Student: The target is a stress-response A/B barrel domain-containing protein from an Actinomycetota bacterium: MLEHVVLFRLPPGQLAGLDGFISALKQFLGECGDIVESRVVGDLGLRAANDRAYHVMAVIRFEDAASFLDYVGSEAHQTFLRDVIRARNVALAGIQVPSKTLEC

The starting binder is a nanobody, numbered sequentially along its chain: EVQLVESGGGLVQPGGSLRLSCTTSTSLSSFAAVGWYRQAPGKQRELVASIVGETELKYADSMKGRFTISRDNARNTVFLEMNNLTTEDTAVYYCNARRLLPDDYLPRYWGQGTQVTVSS

Backbone model:
């Protein structure tokens, strides 16, 4: 099991479209066949607004790394990247981690 | 440029064994996945075995227990050990690699293929 954790930041002046973006993201994830489960949540807004803050987090669970690579290469994912992410200039930061919590 | 070169194919009797090799022009650690596909006449290309990341092994169900994939990073080589071969294993075997690049670009690279023929 691995988790793909992604943060999304909409450009300045586009925050009115945040609910629409979350809906598009949820719809896209619902079309993917490789996902075990996913969670999409908005930022709580506790910090003062600035141009570096992320607005949405997705946590997407996959059975294994092969399933994650299939997701990355899928037509649905590539279409979402082109038509939503790049088209709206959404910034991303992502990481792939084991599903278990690291202990330090 | 990424190049993949297969070797080790040939003619073998049913019940026999072969070892396929694929040498890559770049470090194996540069790929998100490396593996073997095959294509029999009149059929679609199908997964045989792959290594995802460094250690995650995946086999097609019909090959499990008969085929073993492994890699030698020092020699940039991926191996497929094939045992207990049957005529249904007759195909062209292709080395394949995937590289995960920035912006989730995930190109595939293919070798030229090596023929495996299982015949009496």
């Amino acid at each position: 099991m691995l988790e793909h954790v992604v943060l999304f930041r909409l450009p300045p002046g586009q925050l009115a479209g945040l609910d629409g973006f979350i809906s598009a993201l949820k719809q896209f994830l619902g079309e993917c066949g490789d996902i075990v489960e996913s969670r999409v949540v908005g930022d709580l807004g506790l910090r003062a607004a600035n141009d570096r803050a992320y607005h949405v987090m997705a946590v997407i669970r996959f059975e294994d790394a092969a399933s994650f690579l299939d997701y990355v290469g899928s037509e649905a994912h590539q279409t979402f990247l082109r038509d939503v992410i790049r088209a709206r200039n959404v910034a991303l930061a992502g990481i792939q981690v084991p599903s278990k919590t690291l202990e330090c | 440029e990424v190049q993949l070169v297969e070797s080790g194919g040939g003619l073998v009797q049913p019940g026999g064994s072969l070892r396929l090799s694929c040498t890559t022009s770049t470090s194996l650690s540069s790929f998100a996945a490396v593996g073997w596909y095959r294509q029999a006449p009149g059929k679609q290309r199908e997964l045989v075995a792959s290594i995802v990341g460094e250690t995650e092994l995946k086999y097609a169900d019909s090959m499990k227990g008969r085929f073993t994939i492994s890699r030698d990073n020092a020699r940039n080589t991926v191996f497929l050990e094939m045992n207990n071969l049957t005529t249904e294993d007759t195909a062209v075997y292709y080395c394949n690699a995937r590289r995960l690049l920035p912006d989730d670009y995930l190109p595939r690279y293919w070798g030229q293929g090596t023929q495996v023929t299982v015949s009496s």

Where does it sit?

Tutor: Mainly on the target's helical surface from Ala65 to Arg86, next to its strands. The nanobody's CDR2 loop meets the Ala65 end, with binder Glu56 hydrogen bonding to the backbone of target Ala65 and Ala66, while CDR3 reaches toward Arg86. Every structure and binding outcome here is a prediction, not a measurement.

Student: Up, down, or flat: predicted binding after arginine 98 to leucine and leucine 106 to proline?

Tutor: In CDR3, Arg98 grazes target Leu69, Asp70 and Gly73, while Leu106 rests on Leu69 and Val72. The prediction is sharply down, with no reliable pose. Proline may distort the loop, but either mutation could be responsible.

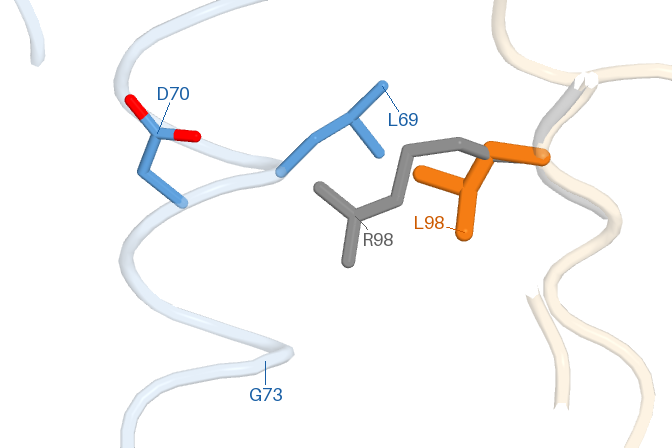
Arginine 98 to leucine, overlaid on the earlier pose, with the old side chain gray, the new orange, and target Leu69, Asp70 and Gly73 blue. These views use one predicted model apiece and draw its polar contacts as dashes; the text counts only contacts that most of the models share.

Student: I'm worried alanine 32 to tyrosine and alanine 33 to isoleucine might wreck predicted binding. Should I be?

Tutor: In CDR1, Ala32 lies against target Leu69 and Ala33 brushes it. Yes, binding is predicted to worsen greatly, with no clear placement. Two bulky side chains may not fit there.

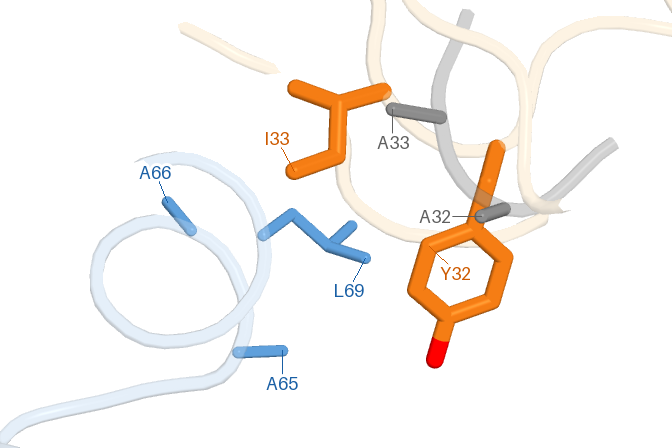
Alanine 32 to tyrosine and alanine 33 to isoleucine, near target Ala65, Ala66 and Leu69.

Student: Would a design with leucine 100 to valine, aspartate 103 to proline and aspartate 104 to threonine be predicted to bind weaker than the running best, or stronger?

Tutor: In CDR3, Leu100 touches target Phe68, and Asp103 makes a backbone hydrogen bond to Arg86. Asp104 touches Val72 and hydrogen bonds with His77 and, through backbone, Gln78. Much weaker is the prediction, without a dependable pose. Several contacts are disturbed together, so the cause is unclear.

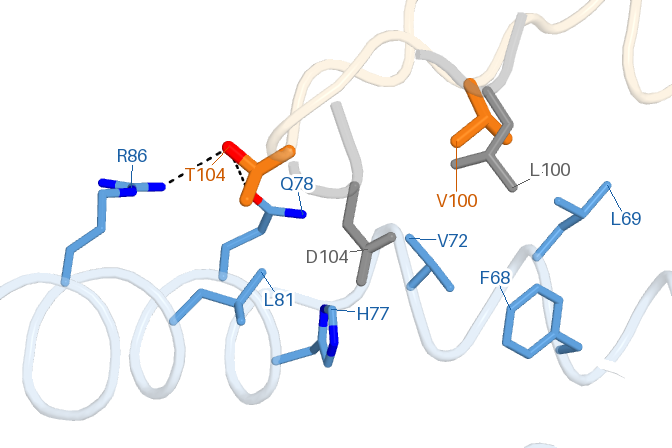
Leucine 100 to valine and aspartate 104 to threonine, near target Phe68, Val72 and His77.

Student: Say we engineer in alanine 33 to proline, aspartate 104 to threonine and leucine 106 to valine. Gain, loss, or no real change?

Tutor: These residues meet target Leu69, Val72, His77 and Gln78. A large predicted loss, with no settled arrangement. All three replacements restrict the backbone, which may strain the loops.

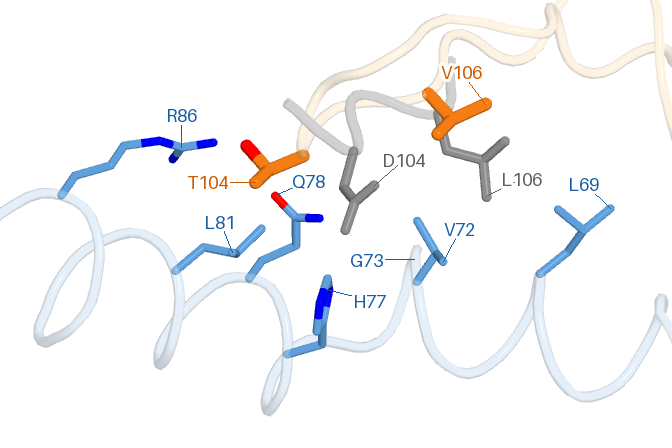
Aspartate 104 to threonine and leucine 106 to valine, overlaid on the earlier pose near target Leu69, Val72 and His77.

Student: Is arginine 98 to isoleucine with leucine 106 to isoleucine predicted to strengthen or weaken binding?

Tutor: Arg98 skims the target's helix, and Leu106 covers its Leu69 and Val72. Predicted to weaken it greatly, leaving the pose uncertain. Isoleucine is still hydrophobic, so its shape at 106, or the loss of arginine, may matter.

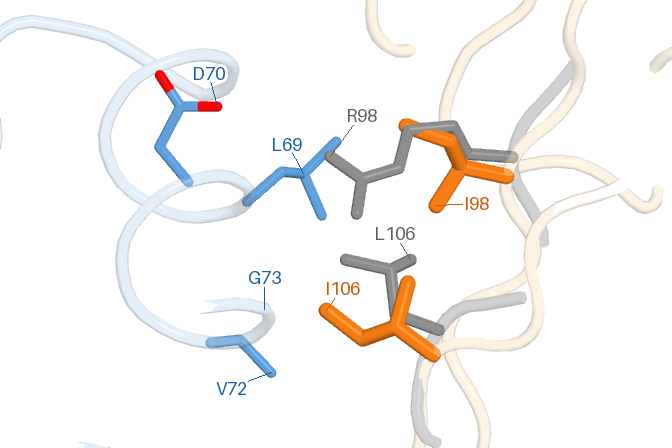
Arginine 98 to isoleucine and leucine 106 to isoleucine, near target Leu69, Asp70 and Val72.

Student: Up, down, or flat after aspartate 104 to phenylalanine and tyrosine 105 to tryptophan?

Tutor: Asp104 contacts target Val72, His77 and Gln78, while Tyr105 has no consistent partner. Up, by prediction, and this becomes the running best. Phe104 reaches the target's strands at His4, Leu92 and Gly94, and Trp105 lies against Gln78, Leu81, Arg82 and Arg86.

Binder Asp103 trades its backbone hydrogen bond for a salt bridge with target Arg86. Binder Val52 adds a contact with Leu69, and Leu100 one with Val72. The rings probably bury more nonpolar surface, though neither can be credited alone.

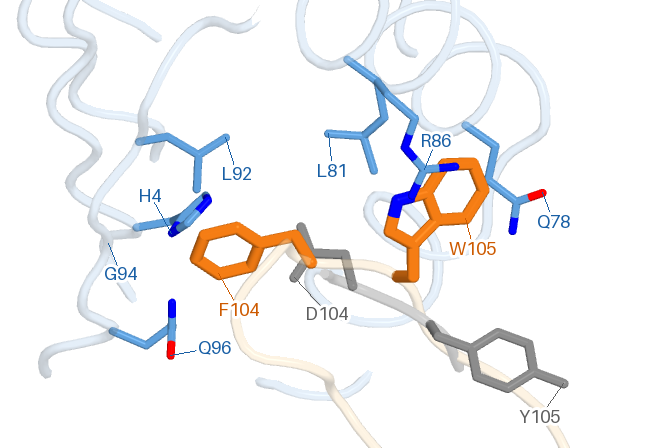
Aspartate 104 to phenylalanine and tyrosine 105 to tryptophan, near target His4, Leu81, Arg86 and Leu92.

Student: Should I worry about valine 52 to methionine?

Tutor: Val52, in CDR2, sits against target Ala65, Ala66 and Leu69. Yes, binding is predicted to worsen. Methionine touches the same residues, so the contacts don't explain the drop.

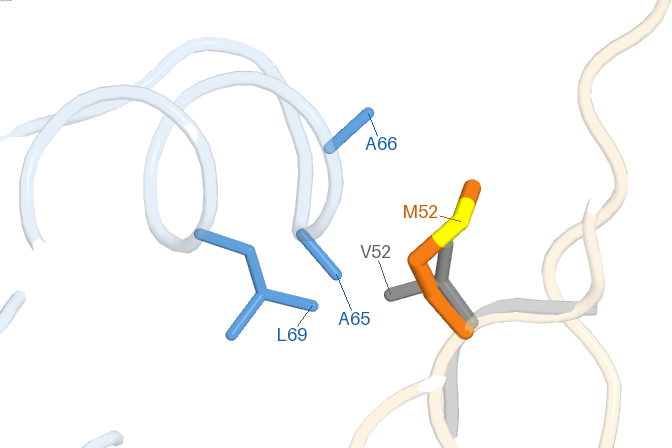
Valine 52 to methionine, near target Ala65, Ala66 and Leu69.

Student: With valine 52 to lysine and glutamate 56 to arginine, would the design be predicted to bind weaker or stronger?

Tutor: Val52 covers that same patch. Glu56 bonds to the backbone of target Ala65 and Ala66, despite the like charge of Asp64 nearby. Far weaker, the prediction says, with no trustworthy pose. Backbone amides at a helix's start tend to favor a carboxylate, which may outweigh the repulsion. Lysine could also suit its nonpolar surroundings poorly.

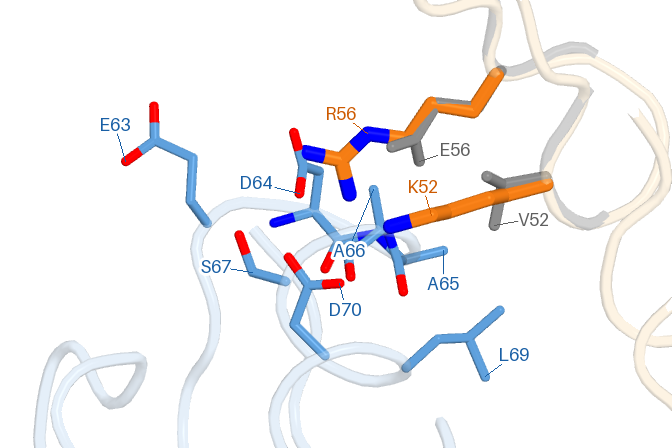
Valine 52 to lysine and glutamate 56 to arginine, overlaid on the earlier pose near target Asp64, Ala65, Ala66 and Leu69.

Student: Say we introduce leucine 100 to threonine, phenylalanine 104 to methionine and leucine 106 to tyrosine. Gain, loss, or no real change?

Tutor: The leucines cover target Phe68, Leu69 and Val72, and Phe104 meets the strands. A heavy predicted loss, with no convincing placement. Reshaping three hydrophobic contacts together probably spoils the fit.

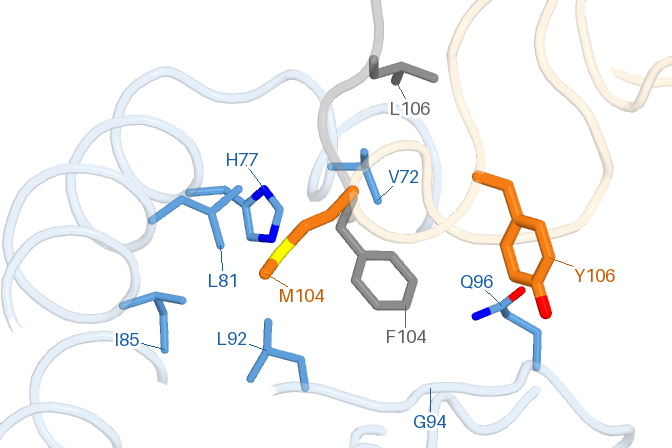
Phenylalanine 104 to methionine and leucine 106 to tyrosine, near target Val72, Leu92 and Gly94.

Student: Is glutamate 56 to aspartate with phenylalanine 104 to histidine predicted to strengthen or weaken binding?

Tutor: Glu56 holds the target's backbone, and Phe104 touches its His4, Leu92 and Gly94. Predicted to weaken it severely, with the pose unresolved. Aspartate may be too short, or histidine too polar.

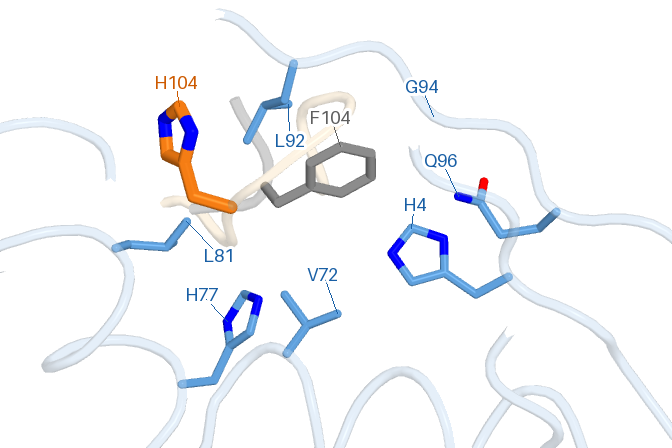
Phenylalanine 104 to histidine, overlaid on the earlier pose near target His4, Leu92 and Gly94.

Student: Up, down, or flat after phenylalanine 104 to valine and leucine 106 to methionine?

Tutor: Phe104 lies on the target's strands, Leu106 on its Leu69 and Val72. Steeply down in the prediction, without a firm pose. Both stay hydrophobic, suggesting that size and shape count too.

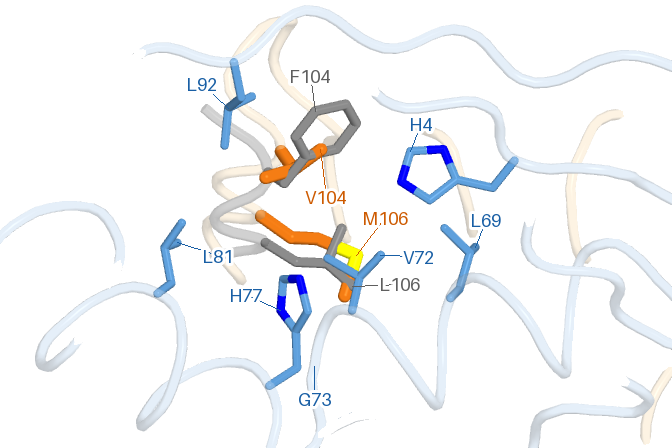
Phenylalanine 104 to valine and leucine 106 to methionine, near target His4, Val72 and Leu92.

Student: I'm worried valine 52 to asparagine might wreck predicted binding. Should I be?

Tutor: Valine touches target Ala65, Ala66 and Leu69. Yes, predicted binding falls a long way, and no reliable pose emerges. In this design, a polar amide may be a poor match for those nonpolar side chains.

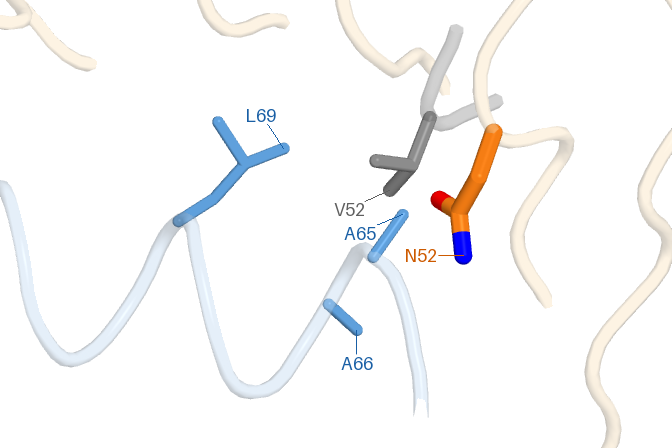
Valine 52 to asparagine, near target Ala65, Ala66 and Leu69.

Student: Would the arginine 108 to lysine design be expected to bind weaker or stronger?

Tutor: Arg108, in CDR3, has no lasting contact with the target. Stronger, according to the prediction, so Lys108 joins the running best. It has no lasting contact either, leaving the gain unexplained.

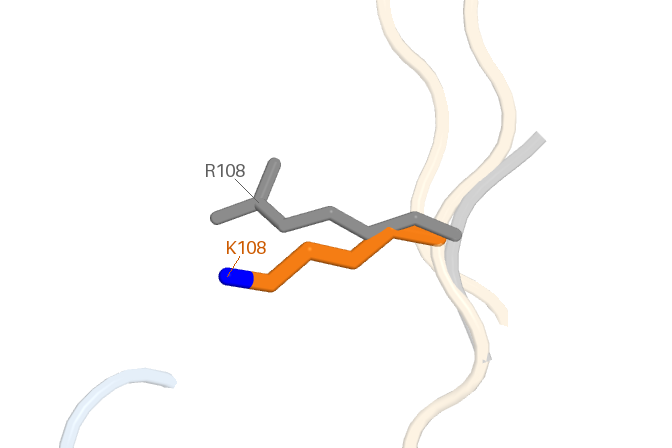
Arginine 108 to lysine, with no target residue close enough to draw.

Student: Say we make lysine 58 to arginine. Gain, loss, or no real change?

Tutor: Lys58, in CDR2, only brushes target Ala66. No real change is predicted. Arginine forms a salt bridge with target Asp70, but pairing charges costs them contact with water, which may cancel the benefit. Lys58 stays.

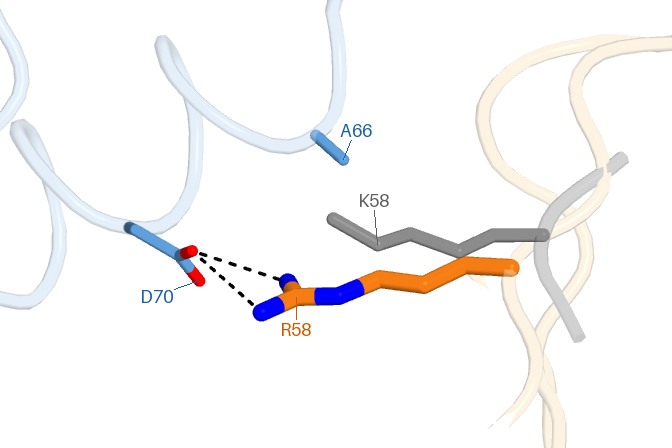
Lysine 58 to arginine, near target Ala66 and Asp70.

Student: Are valine 52 to asparagine, arginine 98 to glutamine and proline 107 to glutamate together predicted to strengthen or weaken binding?

Tutor: Val52 touches target Ala65, Ala66 and Leu69. Arg98 now leans on Leu69 and forms a salt bridge with Asp70, while Pro107 has no steady partner. Predicted to strengthen it, and all three enter the running best.

Asn52 keeps Ala66 and Leu69, Gln98 only grazes Leu69, Glu107 finds no regular partner, and binder Ala32 loses Leu69. These sparser contacts don't explain the gain. Asn52 fared badly alone, so its effect apparently depends on the other mutations, possibly including Lys108.

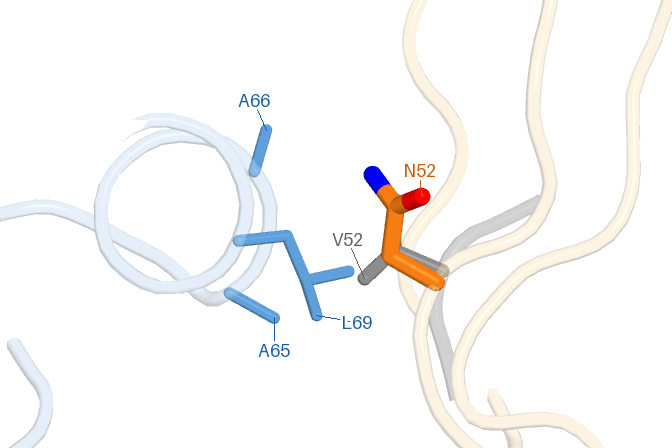
Valine 52 to asparagine, beside target Ala65, Ala66 and Leu69.

Student: Up, down, or flat after asparagine 52 to lysine, aspartate 103 to asparagine and phenylalanine 104 to asparagine?

Tutor: Asn52 touches target Ala66 and Leu69, Asp103 pairs with Arg86, and Phe104 rests on His4 and Gly94. Far down, by prediction, with no credible placement. Losing both a salt bridge and a ring is plausibly costly, and lysine may contribute.

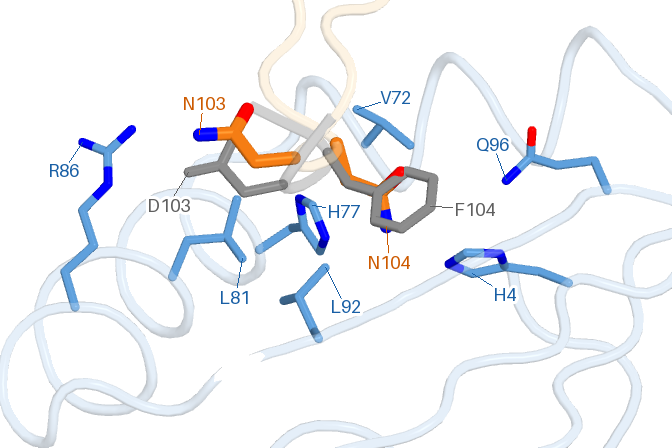
Aspartate 103 to asparagine and phenylalanine 104 to asparagine, near target His4, Arg86 and Leu92.

Student: Should I worry about asparagine 52 to leucine, leucine 100 to arginine and phenylalanine 104 to lysine?

Tutor: Asn52 meets target Ala66 and Leu69, Leu100 meets Phe68 and Val72, and Phe104 the strands. Yes, binding is predicted to be much worse, with no stable pose. Pushing two positive charges onto largely nonpolar surface is a likely cause.

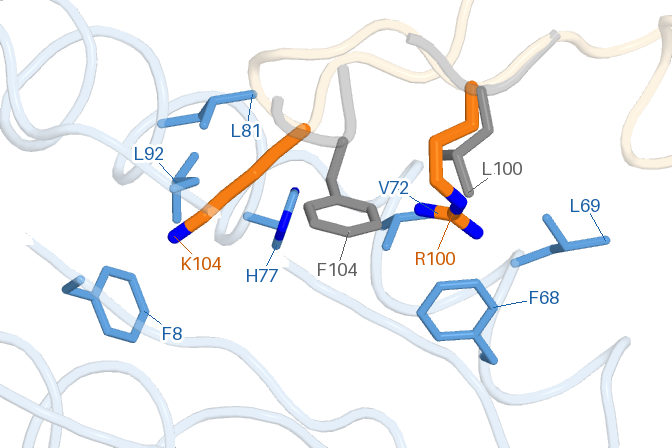
Leucine 100 to arginine and phenylalanine 104 to lysine, overlaid on the earlier pose near target Phe68, Val72 and Leu92.

Student: Would the aspartate 103 to methionine design be predicted to bind weaker or stronger?

Tutor: Asp103 makes the salt bridge with target Arg86. The prediction is weaker. Methionine settles against target Leu92 instead, while target Leu69 regains binder Ala32 and loses Asn52. This single mutation suggests the charge pair is worth more than the new hydrophobic contact.

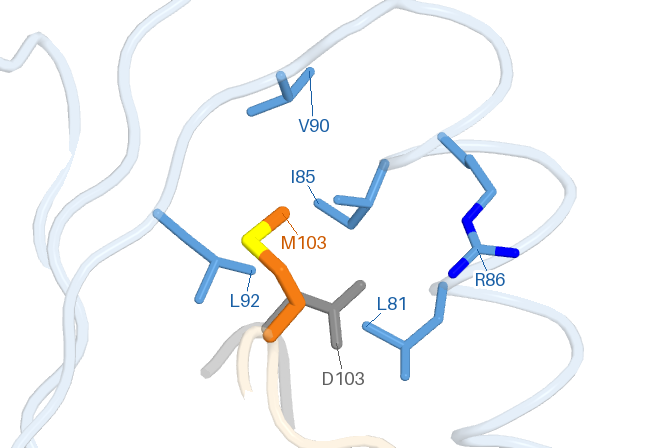
Aspartate 103 to methionine, near target Arg86 and Leu92.

Student: Say we engineer in leucine 101 to proline and leucine 106 to proline. Gain, loss, or no real change?

Tutor: In CDR3, Leu101 skims target Arg86, and Leu106 now covers Val72 and Gly73. A large predicted loss. Pro101 has no steady contact and Pro106 keeps only Val72, although binder Trp105 picks up target Arg82. Two prolines may stiffen the loop into a less suitable shape.

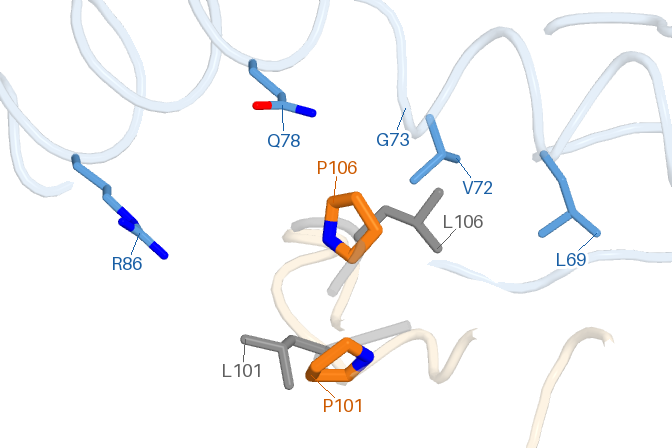
Leucine 101 to proline and leucine 106 to proline, near target Val72, Gly73 and Arg86.

Student: Which design is best overall?

Tutor: The one carrying Asn52, Gln98, Phe104, Trp105, Glu107 and Lys108. It has a confidently modelled interface and is predicted to bind far better than the start: EVQLVESGGGLVQPGGSLRLSCTTSTSLSSFAAVGWYRQAPGKQRELVASINGETELKYADSMKGRFTISRDNARNTVFLEMNNLTTEDTAVYYCNAQRLLPDFWLEKYWGQGTQVTVSS

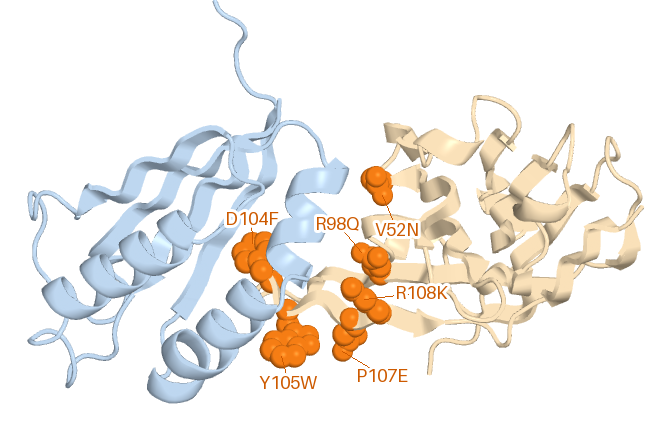
The whole final complex, with the target pale blue, the binder pale orange, and side chains differing from the start as orange spheres.

Student: So what does this target want from a binder?

Tutor: The predictions favor large aromatics in CDR3, with Phe104 against target His4 and Gly94, and Trp105 against Gln78, Leu81 and Arg86. They favor leucines at binder positions 100 and 106, covering target Phe68, Val72 and Gly73. Acidic side chains hold either end, Asp103 pairing with target Arg86 and Glu56 meeting the backbone of Ala65 and Ala66. Binder position 52 takes valine or asparagine, depending on context.

They disfavor methionine at 52 or 103. More tentatively, since these came in combinations, avoid bulk at 32 and 33, new prolines in CDR3, and smaller, polar or charged replacements for Leu100 and Phe104.